Mutating a minibinder against a Prochlorococcus DUF1330 protein

The target is a DUF1330 domain-containing protein from Prochlorococcus.

Target sequence: MSTKGYWLKQAKIESTAQFIEYVKTVVPWLRSVGGTIIAKDVNQNSDLNEWDGGQLGVIVEFESKAAAQQAFNSSEFQEYIKYSGIENQLSLSIIG

Starting binder sequence: SLSLKVRRRLKKLRKEHLEEITDVVFFDEEFYDNPDKMLEEVERLKADFERKIEELEEEDEEEN

Computed backbone of the complex, before any changes:
Amino acid sequence: MSTKGYWLKQAKIESTAQFIEYVKTVVPWLRSVGGTIIAKDVNQNSDLNEWDGGQLGVIVEFESKAAAQQAFNSSEFQEYIKYSGIENQLSLSIIG
Amino acid sequence: SLSLKVRRRLKKLRKEHLEEITDVVFFDEEFYDNPDKMLEEVERLKADFERKIEELEEEDEEEN
Repeated sequence: MSTKGYWLKQAKIESTAQFIEYVKTVVPWLRSVGGTIIAKDVNQNSDLNEWDGGQLGVIVEFESKAAAQQAFNSSEFQEYIKYSGIENQLSLSIIG
Repeated sequence: SLSLKVRRRLKKLRKEHLEEITDVVFFDEEFYDNPDKMLEEVERLKADFERKIEELEEEDEEEN
């Protein structure tokens, strides 16, 4: 019996335009590797908010922890992190 | 050099926009099998957002 795997992801969004480009690329890819986004939270917790983006929390569900790790370690995702401004302050935990 | 009042309104509009985009992209099952339709809706929301920002900046210029 396998249990589900999860990404617990928190990211600071520095630019709405960069966020939109990231979403247009990453979400279809996530679905192609078996990831299902099951929760989100868009929040601006800081009272310092001169910043024009937000804080995004996301939970992504996978068939197993191994699948979640494989997606995280894939060249596709690692390239997205590297070249996307939205992921510069990424915190991601893999649970399962 | 936008006023504090306008910066607060911009912040609210950006939050609302991010919520709209994430609702469409993350949870609308219609788009699971049709990424082109998802992209069209995202572009529509982006255009609407950009129009709202432009209008807000014009209001600020008129008052200053």

None of these binders has been made or tested, so every structure and binding outcome is a computed prediction.

Is mutating the binder with R14K and F26D likely to hurt its interaction with the target? Yes, predicted binding is worse than for the parent, the best design so far, which here is the starting sequence. Both mutations lie in helix 1: one keeps a positive charge, and the other trades an aromatic ring for a small acid. Neither binder can be placed reliably on the target, so contacts cannot explain the decline.

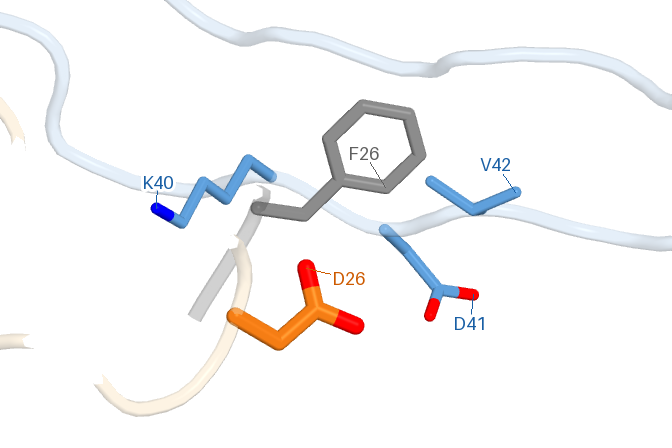
F26D near target K40, D41 and V42, with the old binder laid onto the new pose, the old side chain gray, the new one orange and target residues blue. Throughout, dashed lines are the polar contacts of just the one model drawn; a bond that most other predictions lack is treated as absent in the text.

Does the design with D28V and Y32F gain or lose affinity? It is predicted to lose affinity. The binder's loop becomes more hydrophobic, giving up a charge and a hydroxyl group. With no dependable pose before or after, the cause is unclear, and the parent stays.

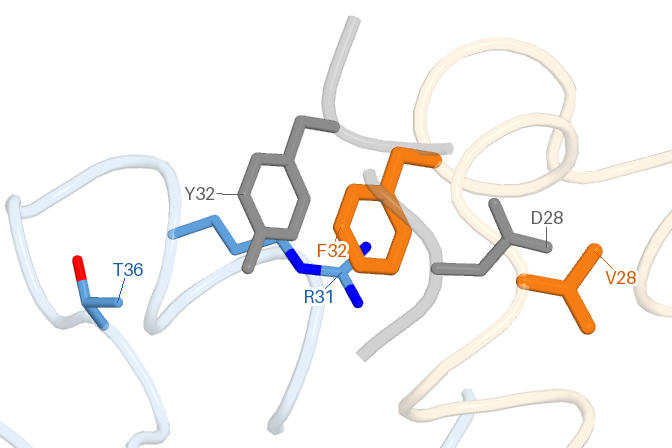
Y32F and D28V with target R31 and T36.

Would K15N with F26Y make a stronger or weaker binder? Neither; predicted binding is about the same. Helix 1 loses a positive charge and gains a hydroxyl on an existing ring. The binder's placement remains uncertain, and neither mutation is kept.

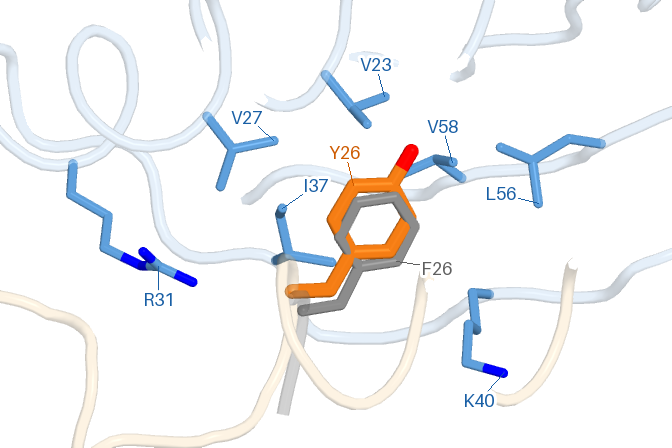
F26Y among target V23, V27, R31, I37, K40, L56 and V58.

Briefly, what do R14T and L39R do to binding? They greatly improve it in the prediction, and the binder now takes a well-defined pose. Its T14, in helix 1, rests against target W51, while its R39, in helix 2, lies against target K24.

Compact threonine may fit beside the tryptophan more easily than arginine does. At position 39, arginine's hydrocarbon stem may allow packing against lysine despite their like charges. Neither mutation can be credited alone, and both pass into the new parent.

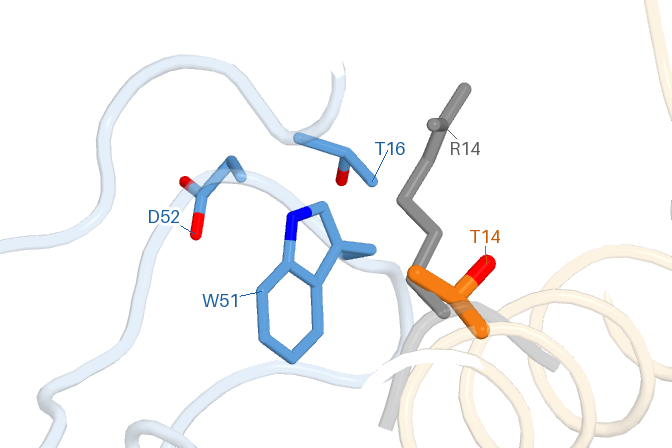
R14T with target T16, W51 and D52.

Where does the design with F26R and Y32R stand relative to the parent? Far behind in predicted binding, and without a reliable pose. In the parent, binder F26 nestles among target V23, V27, I37, K40, L56 and V58, and its backbone hydrogen-bonds to target R31. Binder Y32 leans on that same arginine from the loop. The mutations would put one positive charge in a largely hydrophobic patch and another beside a like charge, and either could be costly.

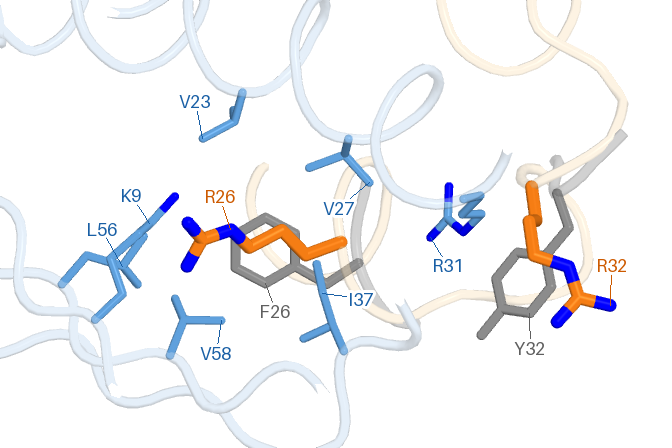
F26R and Y32R laid onto the parent's pose, near target V23, V27, R31, I37, L56 and V58.

Is complex formation favoured or disfavoured by K11R with Y32E? It is predicted to be strongly disfavoured, and the pose becomes uncertain. Binder K11, in helix 1, packs against target E50 and W51 and makes a backbone hydrogen bond with target Q44. Arginine keeps the charge, but its broader tip may fit poorly. Glutamate at 32 could in principle pair with target R31, yet it removes the ring that rests there. The two effects cannot be separated.

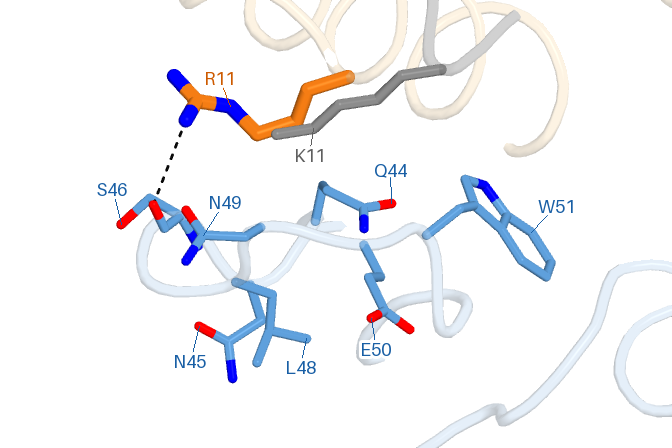
K11R with target Q44, N45, S46, L48, N49, E50 and W51.

Are V25E and F26W likely to hurt the interaction? Yes, predicted binding falls sharply and no clear pose remains. In the parent, both helix 1 residues touch target V23 and V27, and their backbones hydrogen-bond to target R31. Glutamate would bring a charge against those valines, while tryptophan may be too bulky for the space phenylalanine fills.

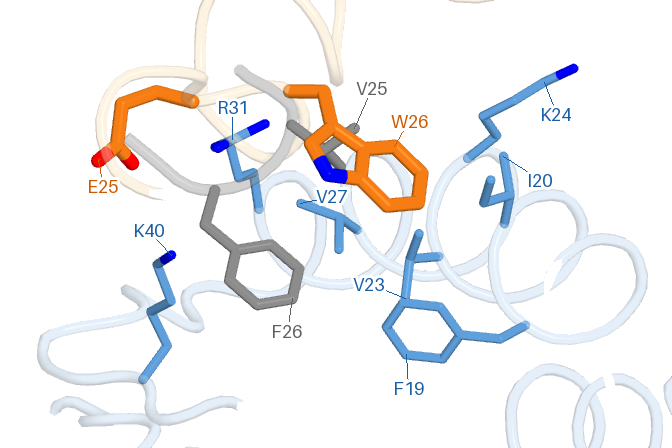
F26W and V25E laid onto the parent's pose, near target F19, I20, V23, K24, V27, R31 and K40.

Does the design with K15H and D23E gain or lose affinity? It is predicted to lose a great deal, along with its defined pose. In the parent's helix 1, K15 lies against target V42 and Q44, and D23 forms a salt bridge with target K40. Histidine is shorter and stiffer than lysine, and glutamate carries its charge one carbon farther out than aspartate. Either change of geometry might spoil the fit.

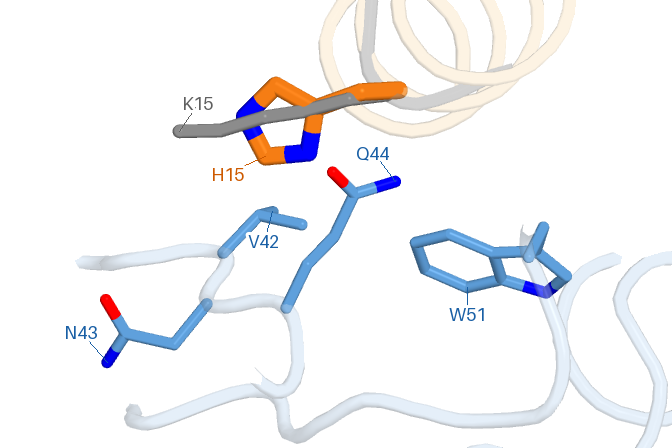
K15H laid onto the parent's pose, near target V42, N43, Q44 and W51.

Would D23N alone make a stronger or weaker binder? Much weaker, by prediction, with no trustworthy placement. Asparagine is nearly the same size as aspartate but is neutral, so it cannot form the salt bridge to target K40. This suggests that the charge matters. The previous design hints that reach matters too, although its second mutation leaves that open.

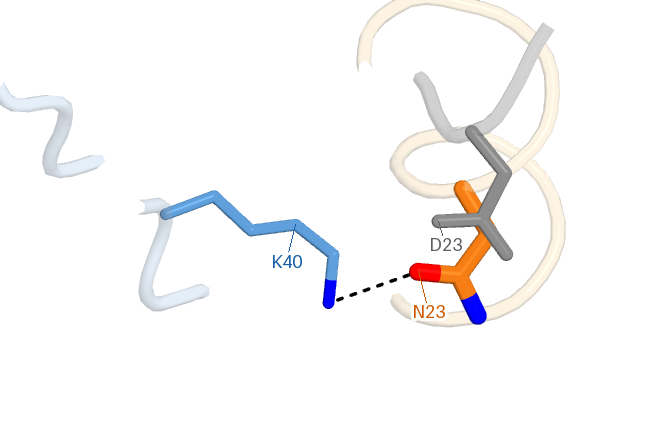
D23N with target K40.

In short, what does K15L do to binding? It brings a large predicted improvement. Binder L15 keeps the contacts with target V42 and Q44 and adds target N43. Earlier in helix 1, binder L4 and R8 now meet target L48, and binder R7 exchanges a salt bridge with target E50 for a hydrogen bond to target N49.

A branched, nonpolar side chain probably suits the surface around target V42 better than a polar one, and may help the start of the helix settle against the target's loop. K15L joins the parent.

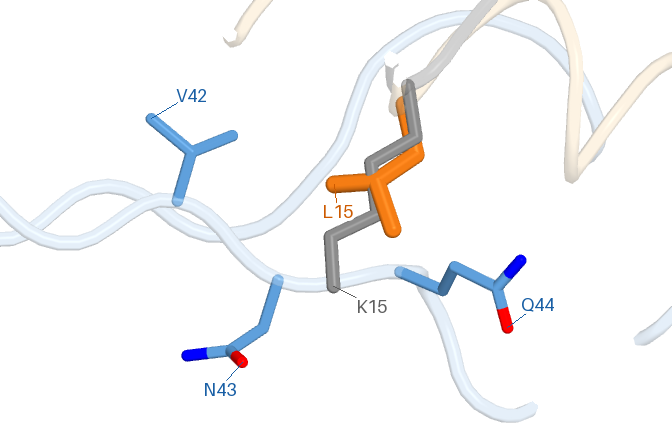
K15L with target V42, N43 and Q44.

Where do V25E and V42Y leave the binder relative to this parent? Far behind in the prediction, with its placement unresolved. Glutamate at 25 would again face target V23 and V27. Binder V42, in helix 2, fits against target I20 and K24, where tyrosine may be crowded. Both designs containing V25E fare badly, which casts suspicion on it without isolating it.

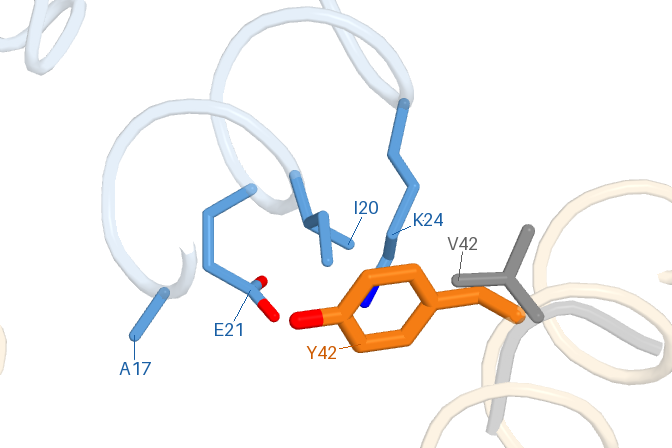
Binder V42Y laid onto the parent's pose, near target A17, I20, E21 and K24.

Do L10M and K46P favour or disfavour complex formation? They strongly disfavour it in the model, which no longer settles on a pose. Binder L10, in helix 1, sits against target W51, and binder K46, in helix 2, against target I20. Methionine stays hydrophobic but is more flexible than leucine. Proline lacks the backbone hydrogen that a helix uses for bonding, so distortion of helix 2 is a plausible but unproven cause.

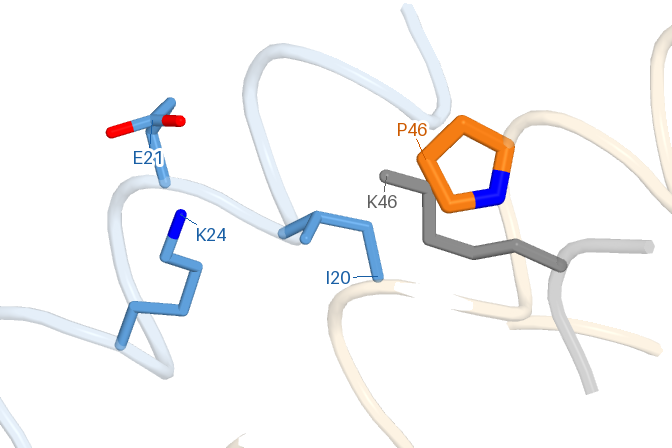
K46P with target I20, E21 and K24.

Is E43Y likely to hurt the interaction? Yes, it is predicted to hurt badly. Binder E43, in helix 2, forms a salt bridge with target K24 while lying near the like charge of target E21. Tyrosine makes no lasting contact in its place. Binder T22 gains a contact with target V42, but binder R7 loses target N49, and binder R8 and K11 lose target L48. The salt bridge appears to be worth more than relief from the nearby repulsion.

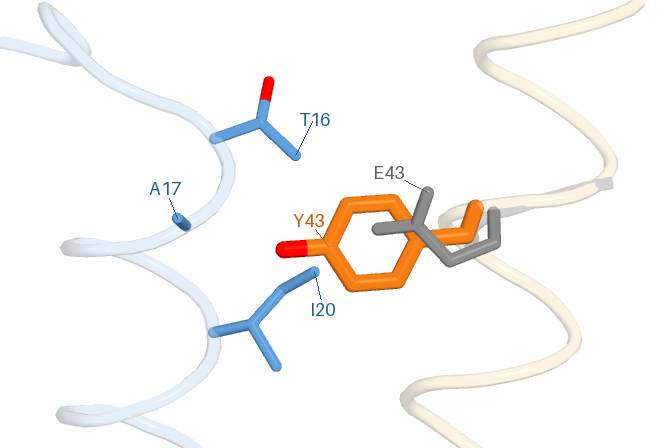
E43Y near target T16, A17 and I20, with the old binder laid onto the new pose.

Does the design with I21V and F49Y gain or lose affinity? It is predicted to gain affinity. In helix 1, the smaller V21 keeps isoleucine's contact with target I20. In helix 2, where F49 has no consistent partner on the target, Y49 just grazes target T16, W51 and D52.

Elsewhere, binder T14 gains packing against target T16 but loses a hydrogen bond to the backbone of target W51. Binder E19 adds a backbone hydrogen bond to target K40, and binder K46 leaves target I20. The benefit may come from a subtle reseating of the helices, though neither mutation is tested alone. Both are carried forward.

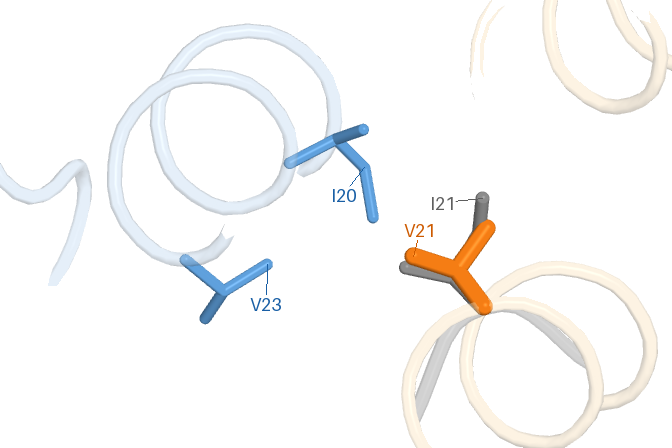
I21V with target I20 and V23.

Would R7P with F27L give a stronger or weaker binder? Weaker, according to the prediction. Proline removes the hydrogen bond to target N49 and may disturb helix 1. At that helix's other end, F27 spans target I37, I38, A39 and K40, whereas leucine reaches only K40, suggesting that the ring covers this strand better. Binder K11 also loses contacts with the target's loop, and new ones from binder E19 and T22 apparently do not compensate.

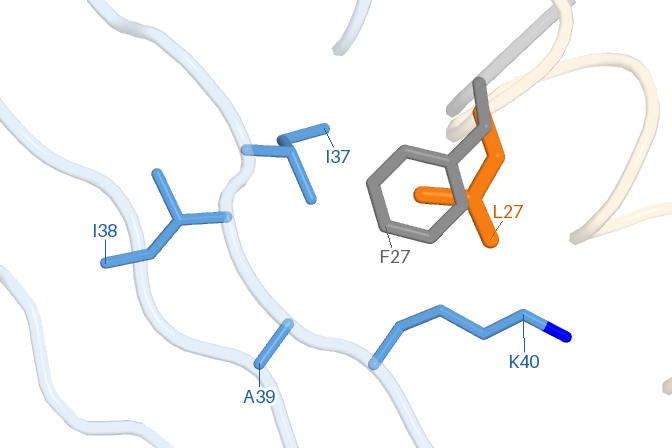
F27L with target I37, I38, A39 and K40.

Briefly, how do L10R and F27L affect binding? They severely impair it in the prediction, leaving no convincing pose. Besides removing the ring that covers the target's strand, this design puts a charged side chain where leucine meets target W51. The drop is larger than with R7P and F27L, which points toward L10R, though only indirectly.

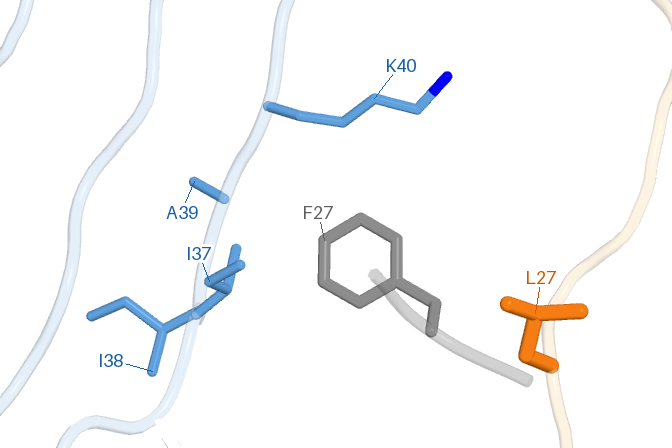
F27L laid onto the parent's pose, beside target I37, I38, A39 and K40.

Where does the design with Y32A and E43D stand against the parent? Far behind in modelled binding. Alanine in the binder's loop only brushes target R31, while binder D43 keeps both the salt bridge to target K24 and the proximity to target E21. Helix 1 gains contacts with target I20 and K40 but loses others with target N45, N49 and W51. The missing ring is the more obvious local loss, although the shorter acid could also shift the binder.

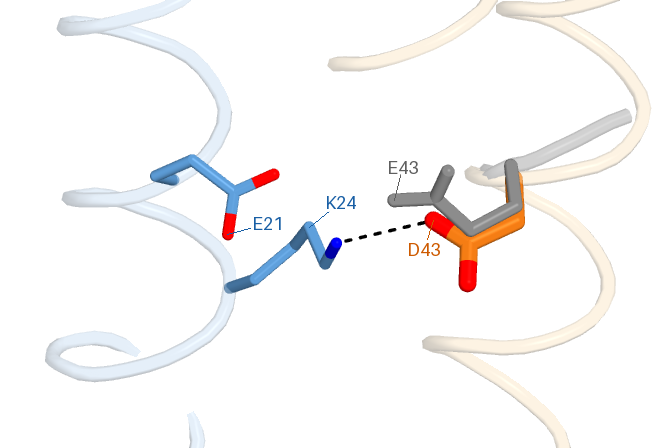
E43D with target E21 and K24.

Is complex formation favoured or disfavoured by L10N? It is predicted to be strongly disfavoured. Leucine's packing against target W51 disappears, and asparagine finds no steady partner. Binder R7 and K11 lose hydrogen bonds to the target's loop, and binder T14 loses target T16, despite gains at binder L18, E19 and F26. Leucine against tryptophan seems to anchor this part of helix 1, which fits the poor showing of the designs containing L10M and L10R.

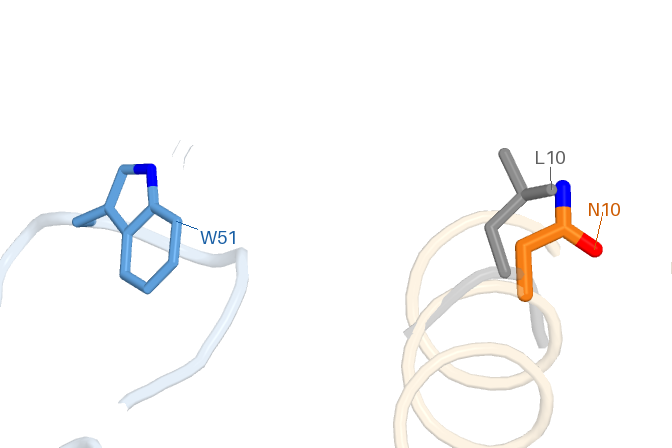
L10N with target W51.

The best design overall carries R14T, K15L, I21V, L39R and F49Y. It is predicted to bind far better than the starting sequence, with a confidently modelled interface.

Final binder sequence: SLSLKVRRRLKKLTLEHLEEVTDVVFFDEEFYDNPDKMREEVERLKADYERKIEELEEEDEEEN

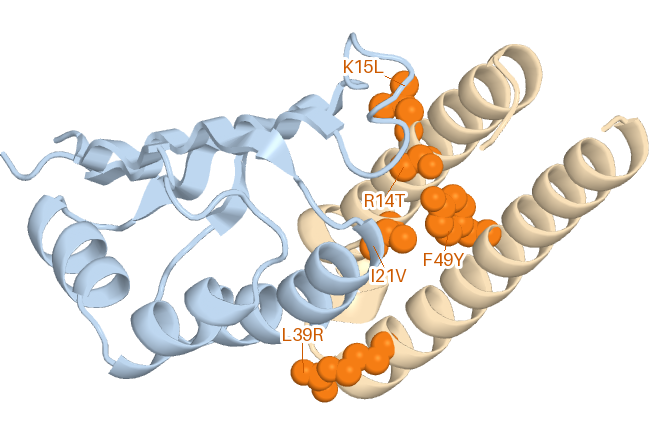
The whole final complex, with the target pale blue, the binder pale orange and the side chains that differ from the start shown as orange spheres.

Against this target, the predictions favour a long first helix with a largely hydrophobic face. Binder L10 covers target W51, L15 lies along target V42 to Q44, and L18 meets target I13, T16, F19 and V42. Binder V25 and F26 occupy the patch around target V23 and V27, and F27 covers the target strand from I37 to K40. The loop's Y32 rests on target R31. Compact residues at binder positions 14 and 21, arginine at 39 and tyrosine at 49 are also favoured, though only as parts of paired mutations.

The predictions also favour acids facing the target's lysines, with binder D23 opposite target K40 and binder E43 opposite target K24. The clearest changes to avoid are neutralizing either acid and putting a small polar residue at position 10. Paired mutations further argue against charges at 25 or 26, extra bulk at 42, loss of the rings at 27 or 32, and proline within either helix.